# A nanobody against a DUF4352 domain-containing protein

The target is a DUF4352 domain-containing protein from Eubacteriales.

Target sequence: MLEKVGFELGEKKYVCISVRSTNGKPFDVTSAKYVLRNGEQEENLGTCEIMQKSDTETLLSALIQPMIKGGSYTLEFTYEIPPEILKHEVRIYVS

Starting nanobody, numbered sequentially rather than by an antibody scheme: QVQLVESGGGLVQAGGSLRLSCAASGNIYAIFSGGWYRQTPGSQRELVATINMFTRSGAGNTNYVDSVKGRFTISGDNAKNTVYLQMSSLKPEDTAVYYCNLKAFLSGTLGSYDYWGQGTQVTVSS

Here is the predicted structure of the unmutated complex.
């Protein structure tokens, strides 16, 4: 899976990550949020859309619209599978 | 490469029923939104129905234009990468070319994409 997504300046679209069970046991993501950062600057944050594809696979999706061409964007997902709180980052490139 | 295949259109008498299907081929990972639009010559394309396929969105996942409420039903099946429009109690005013729209994630990418079908004719005779 590529860890980066390209945007044209002003484009607004979903970016997803897939959360999968490695041991075949069911799980449930009870909450998910995202933060879009350019360097240290938080540009946007929100609640993810959640799509449970199966008992063992769930998509987390963030709708973002990066507003600065170039930049050092990261999109950080934070999600809960109690008692765990987990994080995952995706790089965003704006041209 | 993704292609949308619409089917189920045709000629039907007023009061009849049709079921439109919009199946996506290619490397689809997940469809998260579907829609049906219709257009007559000389008019703008009109929204008919939409469905939100994010599973945690809750009640109110579908939306319809007023003129089709109670007669048309949109549904989706991610296992088949397909969105449907069940049309009942058809009227001559429903005659149009029907276009499907799907929003999806592809296998091997993280960004979303927007796809349109080529259209299927529905003709309702009086």
């Amino acid at each position: 899976m590529l860890e980066k997504v390209g945007f044209e300046l002003g484009e607004k679209k979903y970016v997803c990550i897939s959360v999968r069970s490695t041991n075949g046991k069911p799980f449930d993501v009870t909450s998910a949020k995202y933060v879009l950062r350019n360097g240290e600057q938080e540009e946007n944050l929100g609640t993810c859309e959640i799509m449970q594809k199966s008992d063992t696979e769930t998509l987390l999706s963030a709708l973002i619209q990066p507003m600065i061409k170039g930049g050092s964007y990261t999109l950080e997902f934070t999600y809960e599978i109690p008692p765990e709180i987990l994080k995952h980052e995706v790089r965003i490139y704006v041209s | 490469q993704v292609q949308l295949v619409e089917s189920g259109g045709g000629l039907v008498q007023a009061g009849g029923s049709l079921r439109l299907s919009c199946a996506a081929s290619g490397n689809i990972y997940a469809i998260f939104s579907g829609g049906w639009y219709r257009q007559t010559p000389g008019s703008q394309r009109e929204l008919v129905a939409t469905i939100n396929m994010f599973t945690r969105s809750g009640a109110g996942n579908t939306n319809y234009v007023d003129s089709v409420k109670g007669r048309f039903t949109i549904s989706g099946d991610n296992a088949k990468n397909t969105v449907y429009l069940q049309m009942s109690s058809l009227k001559p005013e429903d005659t149009a070319v029907y276009y499907c729209n799907l929003k999806a994630f592809l296998s091997g990418t993280l960004g979303s994409y927007d796809y349109w079908g080529q259209g299927t004719q529905v003709t309702v005779s009086s």

All structures and binding effects described here are predicted by computation, not measured in a laboratory.

## The CDR3 backbone and the CDR2 contact patch

The starting nanobody is the first reference for comparison. Gly108Ser changes a CDR3 residue with no stable target contact, and the design ranks worse. The serine forms a main-chain hydrogen bond with target Ser18, and binder Thr109 replaces Leu110 against target Glu3. Binder Tyr29, however, stops packing against target Ser18 and Glu57, so the new bond may come at the expense of existing fit.

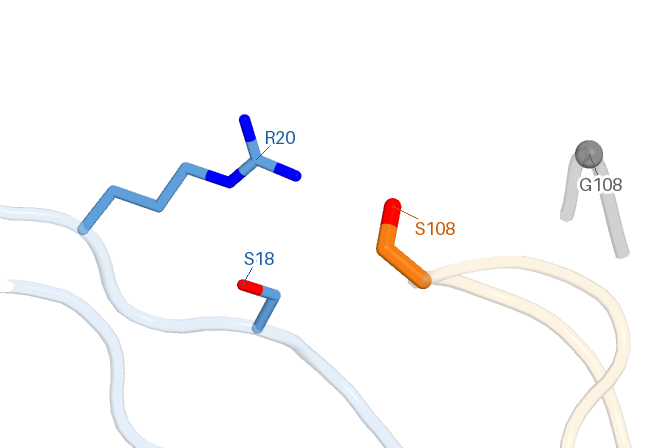
Gly108Ser near target Ser18 and Arg20, with the old side chain in gray, the new one in orange and target residues in blue. Throughout, dashed lines are the polar contacts of just the one model drawn; the discussion ignores those that don't recur across predictions.

Phe54Arg replaces a CDR2 ring that rests against target Tyr14, Glu49, Met51 and Ser61. This edit is predicted to weaken binding greatly, and no reliable bound arrangement emerges. Arginine could in principle pair with target Glu49, but a flexible, charged chain is probably a poor substitute for a flat, nonpolar ring.

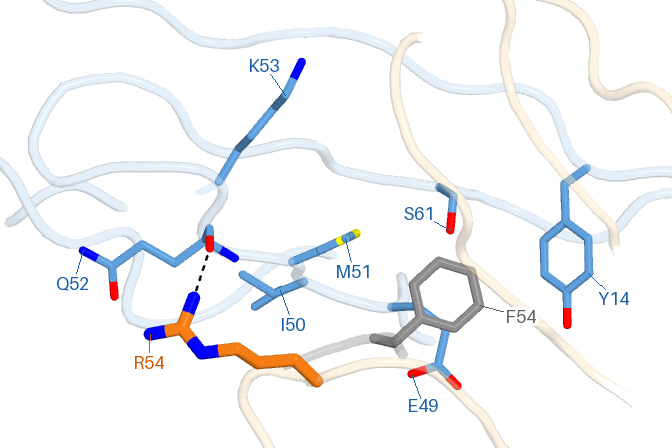
Phe54Arg among target Tyr14, Glu49, Met51 and Ser61.

Phe54Val puts a small, branched side chain in place of the same ring. The design ranks far lower, again without a dependable pose. Nonpolar character alone seems insufficient, as valine is probably too short to span the patch.

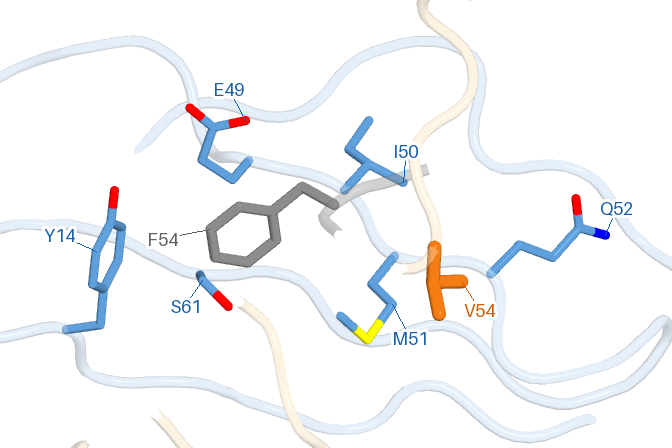
Phe54Val laid onto the reference pose, near target Tyr14, Glu49, Met51 and Ser61.

Ala30Leu + Thr55Met edits both CDR1 and CDR2. The alanine only grazes target Met51, Lys53 and Leu59, while the threonine hydrogen-bonds to the backbone of target Ile50 and Gln52 and leans on Met51. Together the edits rank worse. The leucine settles against target Met51 and Leu59, but the methionine makes no lasting contact. Either the larger leucine or the loss of the threonine's bonds could be responsible.

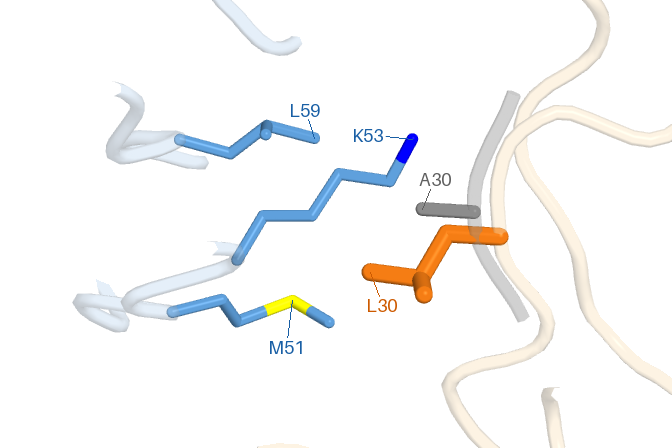
The Ala30Leu edit beside target Met51, Lys53 and Leu59.

Phe54Pro + Thr55Ser replaces the CDR2 ring and its hydrogen-bonding neighbor, which both touch target Met51. Binding is predicted to weaken sharply, and the nanobody cannot be placed with confidence. Losing the ring may be enough to explain this, as the single edits suggest, though proline's backbone restriction and the serine may contribute.

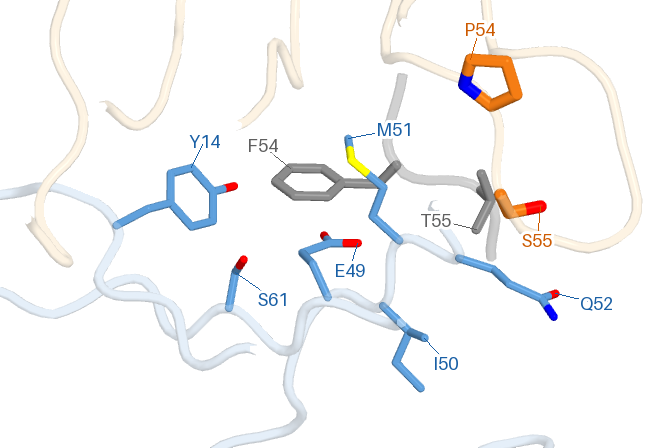
Phe54Pro + Thr55Ser laid onto the reference pose, near target Tyr14, Ile50, Met51 and Gln52.

## CDR3 near target Tyr14 and CDR1 near target Leu59

Gly111Tyr adds a ring where CDR3 only brushes target Val5 and Tyr14. The design ranks lower. The tyrosine lies against target Val5, Lys13 and Val15, but binder Ser112 loses its packing against target Tyr14. A bulky ring here may gain contact by displacing its neighbor.

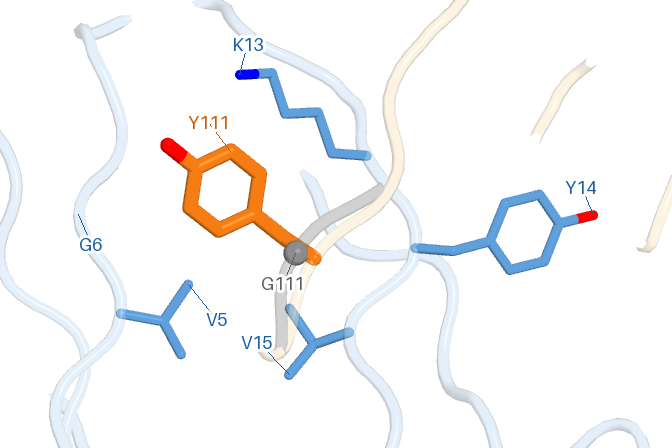
Gly111Tyr beside target Val5, Lys13, Tyr14 and Val15.

Tyr29Gly + Gly111Ala adds a methyl group at that lightly touching CDR3 position and removes a CDR1 tyrosine. The tyrosine hydrogen-bonds to target Ser18 and Glu57 and packs against them, Lys53 and Leu59. The pair is predicted to weaken binding. Position 29 keeps only its backbone hydrogen bond to target Lys53, and the alanine still hardly reaches the target. The missing tyrosine is the likelier cause, although neither edit is tested alone.

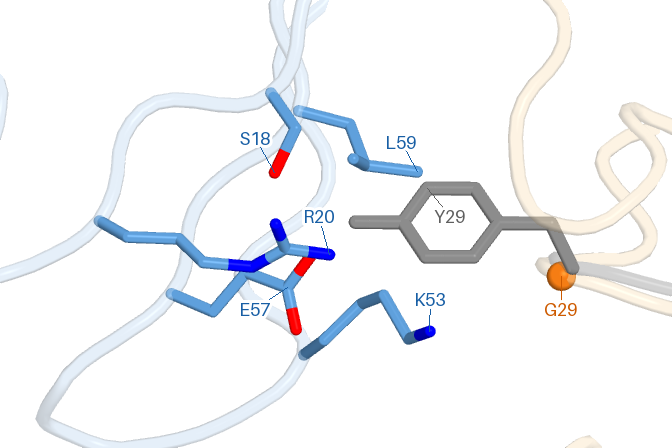
The Tyr29Gly edit near target Ser18, Lys53, Glu57 and Leu59.

Ala30Val + Asp114Glu enlarges the CDR1 alanine that skims target Met51, Lys53 and Leu59, and lengthens a CDR3 acid with no regular target contact. This design ranks better and becomes the reference, carrying both edits forward. The valine packs against target Met51 and the glutamate stays unengaged, while binder Tyr29 loses its packing against target Ser18. A modest nonpolar addition beside a methionine is a plausible benefit, but the credit belongs to the pair.

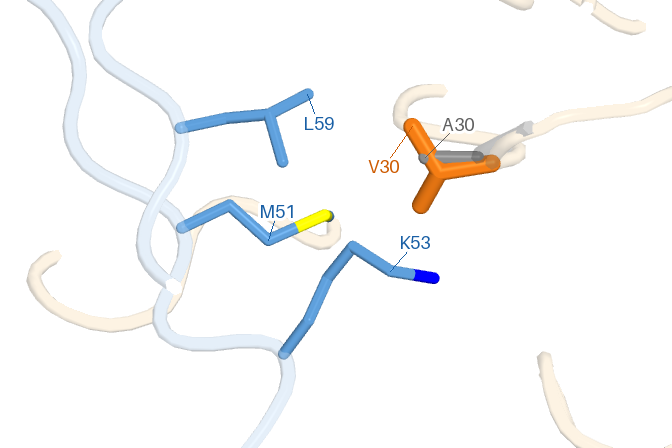
The Ala30Val edit beside target Met51, Lys53 and Leu59.

## The central rings and their CDR2 neighbors

Phe105His alters a CDR3 ring that covers target Tyr14, Val15, Cys16 and Leu59. The result ranks far worse. Histidine still meets target Tyr14 and Cys16 and adds a hydrogen bond to Ser61, but loses Val15 and Leu59. This largely nonpolar surface seems to suit a full benzene ring better than a smaller, polar one.

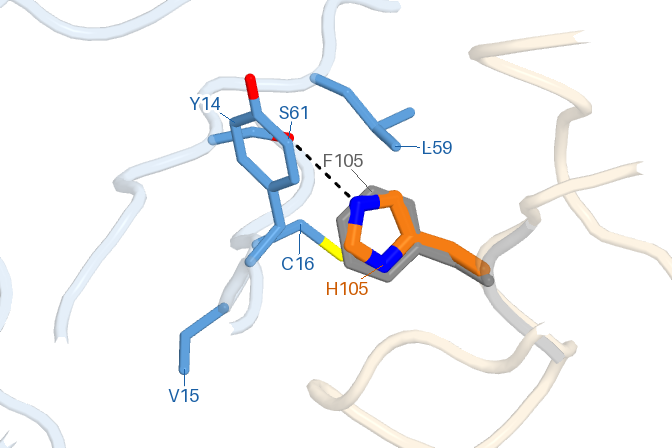
Phe105His among target Tyr14, Val15, Cys16, Leu59 and Ser61.

Thr55Met now appears alone, in a reference where the threonine makes only glancing contact with target Ile50, Met51 and Gln52. The ranking is essentially unchanged. The methionine finds no stable partner, and there is apparently little to lose. This hints that the leucine drove the decline with Ala30Leu + Thr55Met, but the threonine was more engaged in that background.

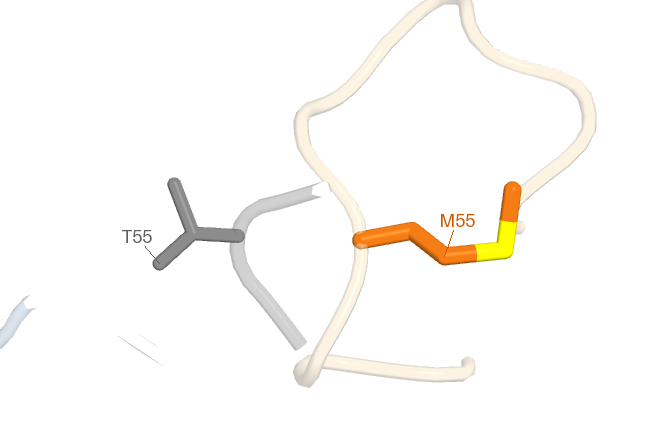
Thr55Met, with no target residue close enough to be drawn.

Phe32Met replaces a CDR1 ring that sits against target Tyr14. Predicted binding stays about the same. Methionine preserves that contact, while small gains and losses occur around binder Tyr29, Val30 and Phe54. A flexible nonpolar chain seems adequate here.

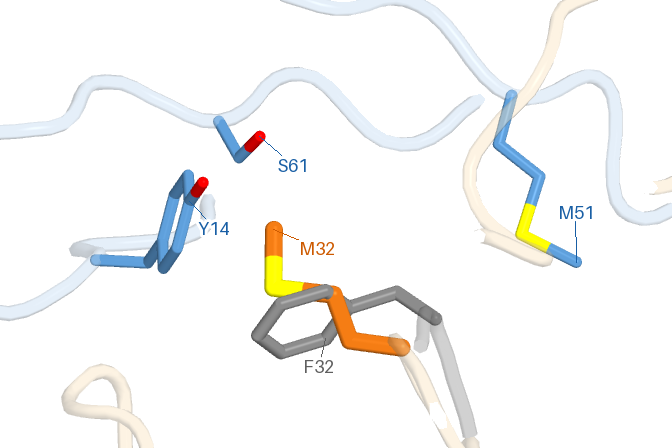
Phe32Met near target Tyr14, Met51 and Ser61.

Phe105Ile + Ser112Ile changes the CDR3 ring over target Tyr14, Val15, Cys16 and Leu59, along with a serine that packs against target Tyr14 and hydrogen-bonds to its backbone. The design ranks much lower. The isoleucine at 105 reaches only target Cys16, and the one at 112 touches target Tyr14 and Cys16 without the hydrogen bonds. Reduced coverage and lost backbone pairing may both matter.

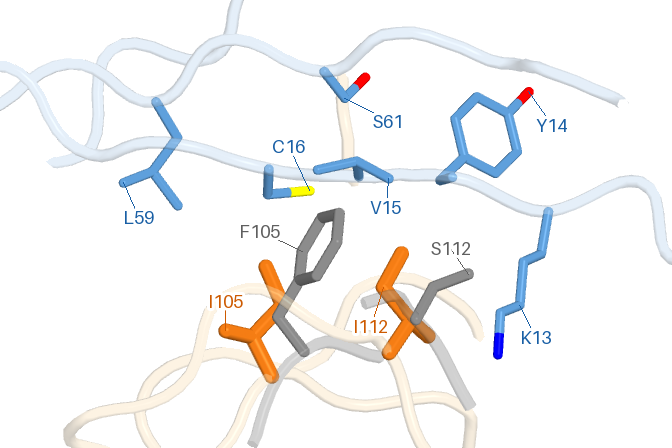
Phe105Ile + Ser112Ile near target Tyr14, Val15, Cys16 and Leu59.

Arg56His replaces a CDR2 arginine that forms a salt bridge with target Asp28, hydrogen-bonds to the backbone of Val29 and Thr30, and lies against Ile50. The design ranks about level with the reference. Histidine keeps none of these contacts, although binder Phe54 gains packing against target Met51. The arginine's interactions may be worth less than they appear, as often happens when polar groups compete with water.

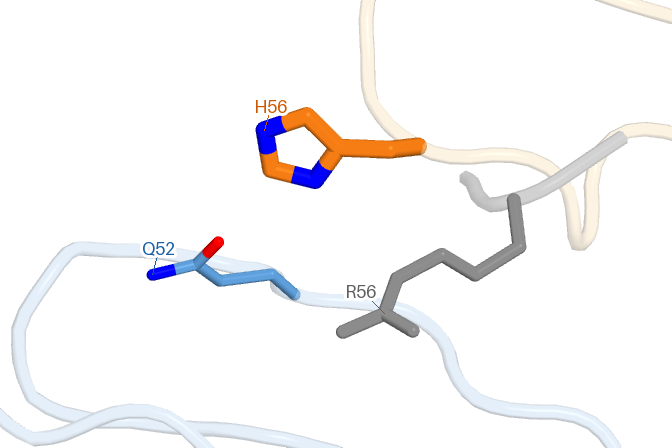
Arg56His with the old binder laid onto the new pose, near target Gln52.

Arg56His + Phe105Met combines the loss of that salt-bridging arginine with a flexible chain in place of the CDR3 ring spanning target Tyr14 to Leu59. The combination is predicted to weaken binding severely. The histidine only skims target Glu49 and Ile50, and the methionine retains just Cys16. Because Arg56His alone is neutral in the same reference, the result points to Phe105Met, which probably cannot match the ring's broad face.

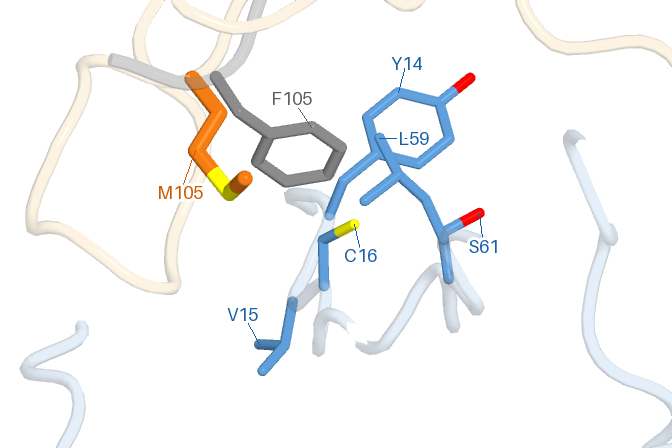
The Phe105Met edit among target Tyr14, Val15, Cys16, Leu59 and Ser61.

## Along CDR3

Ala104Val enlarges a CDR3 residue that has no persistent contact with the target. The design ranks higher and takes over as the reference. The valine makes no stable contact either. Binder Val30 gains target Leu59, and binder Phe54 trades target Tyr14 for Cys16 and Met51, while binder Tyr29 loosens at target Lys53 and Glu57. These mixed shifts do not explain the gain, though a branched residue might steady the loop beside Phe105.

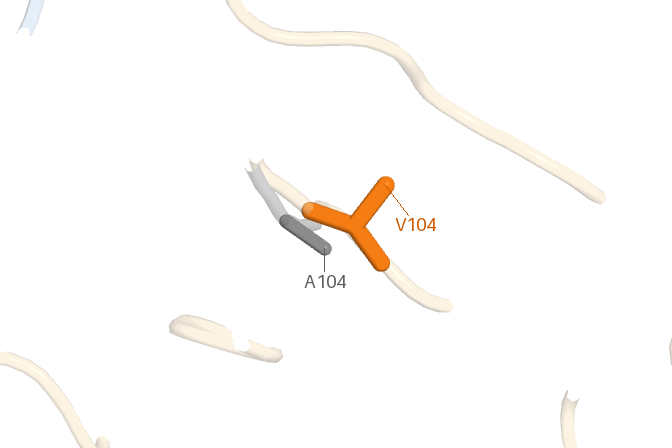
Ala104Val, with no target residue close enough to be drawn.

Gly111Glu introduces an acid at the CDR3 glycine that lightly touches target Val5 and Tyr14. The ranking hardly moves. Glutamate packs against target Val5 and Lys13 and forms a salt bridge with that lysine, while binder Phe105 loses target Val15. As with tyrosine here, new contacts come with a loss nearby, though the charge pairing may help offset it.

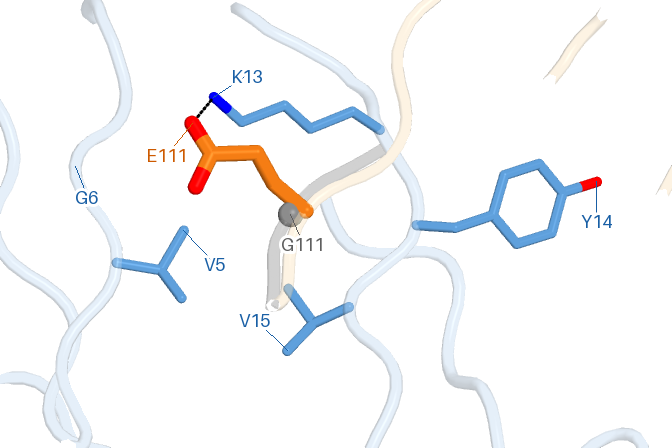
Gly111Glu beside target Val5, Lys13, Tyr14 and Val15.

Leu110Pro replaces a CDR3 leucine that nestles against target Glu3, Val5 and Val90 and shares a main-chain hydrogen bond with Cys16. A large weakening of binding is predicted. Only the contact with target Val5 survives. Proline lacks both leucine's reach and a backbone NH, so it probably spoils packing and strand pairing together.

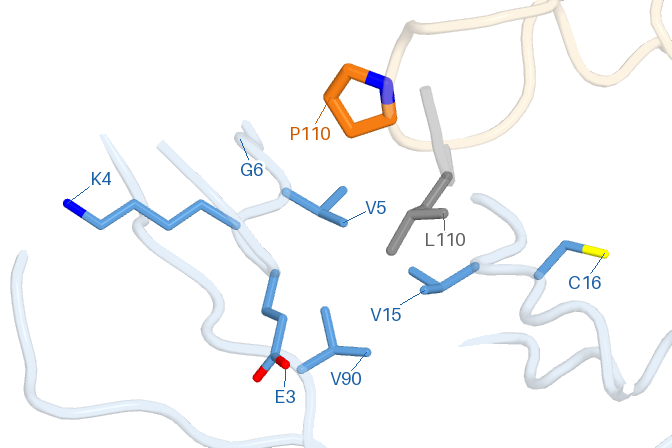
Leu110Pro near target Glu3, Val5, Cys16 and Val90.

Lys103Gly removes a long, charged side chain from CDR3 that does not steadily engage the target. The edit is predicted to strengthen binding and is kept in the new reference. Glycine is likewise out of contact. Binder Tyr29 regains target Glu57 and binder Phe54 regains target Tyr14, while Val30 and Phe54 of the binder give up other packing. The cause is unclear from the contacts, but the loop may settle more easily.

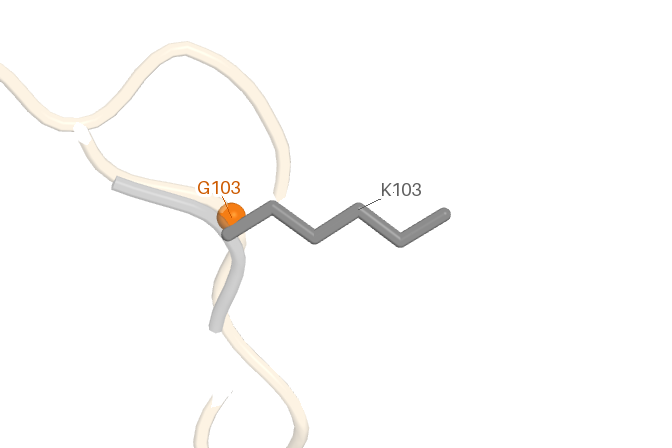
Lys103Gly, with no target residue close enough to be drawn.

## CDR2 beside target Met51

Thr55Ile swaps the hydroxyl-bearing CDR2 residue that grazes target Ile50, Met51 and Gln52 for a larger, nonpolar one. The design ranks worse. Isoleucine packs against target Met51 and Gln52, but binder Tyr29 loses its packing against target Glu57. Branched bulk pressed against this strand may shift the nanobody, whereas the tolerated methionine stays clear of it.

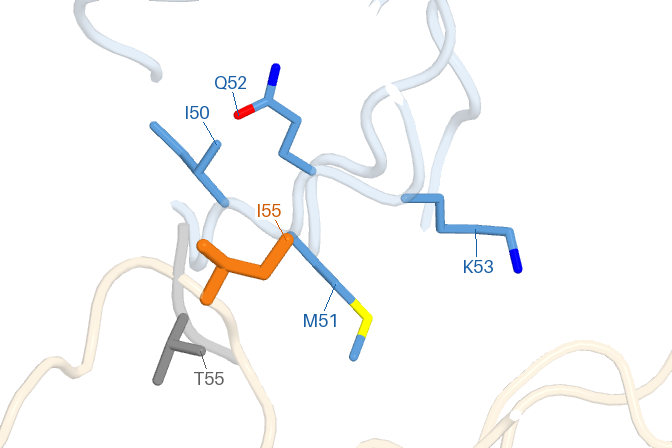
Thr55Ile beside target Ile50, Met51, Gln52 and Lys53.

## What the target wants from a binder

The best design carries Ala30Val + Lys103Gly + Ala104Val + Asp114Glu. It ranks far better than the start, and its interface is predicted with confidence.

Best design: QVQLVESGGGLVQAGGSLRLSCAASGNIYVIFSGGWYRQTPGSQRELVATINMFTRSGAGNTNYVDSVKGRFTISGDNAKNTVYLQMSSLKPEDTAVYYCNLGVFLSGTLGSYEYWGQGTQVTVSS

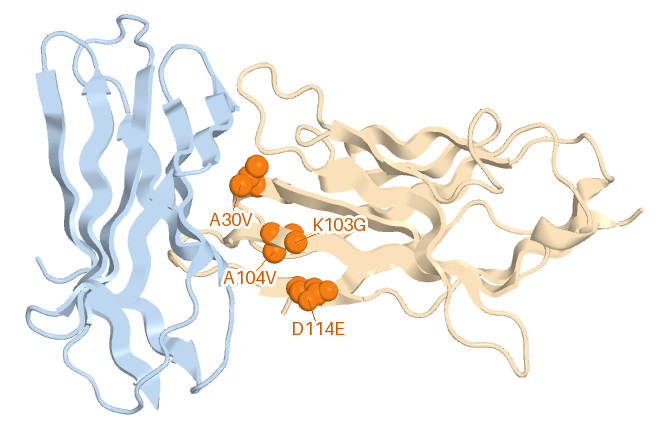
The whole final complex, with the target in pale blue, the binder in pale orange and the side chains that differ from the start as orange spheres.

The predictions favor phenylalanine at binder positions 54 and 105, the first against target Tyr14, Glu49 and Ser61 and the second against target Tyr14, Cys16 and Leu59. Every design lacking either ring ranks far lower. They also favor leucine at 110, with its side chain on target Glu3, Val5 and Val90 and its backbone paired with Cys16. Binder Ser112, bonded to the backbone of target Tyr14, and binder Tyr29, bonded to target Ser18 and Glu57, appear worth keeping, although each is changed only alongside another edit.

Around this core, the predictions favor a modest nonpolar residue at binder position 30, as in the valine that arrives with Glu114, along with glycine at 103 and valine at 104, which seem to act indirectly. Position 32 accepts methionine, and the salt bridges available at 56 and 111 bring no clear predicted advantage. Beyond losing either ring, the changes to avoid are proline at 110, serine at 108, tyrosine at 111 and isoleucine at 55. The last three each add contacts while disturbing others, suggesting that an extra contact is useful here only if the existing fit can accommodate it.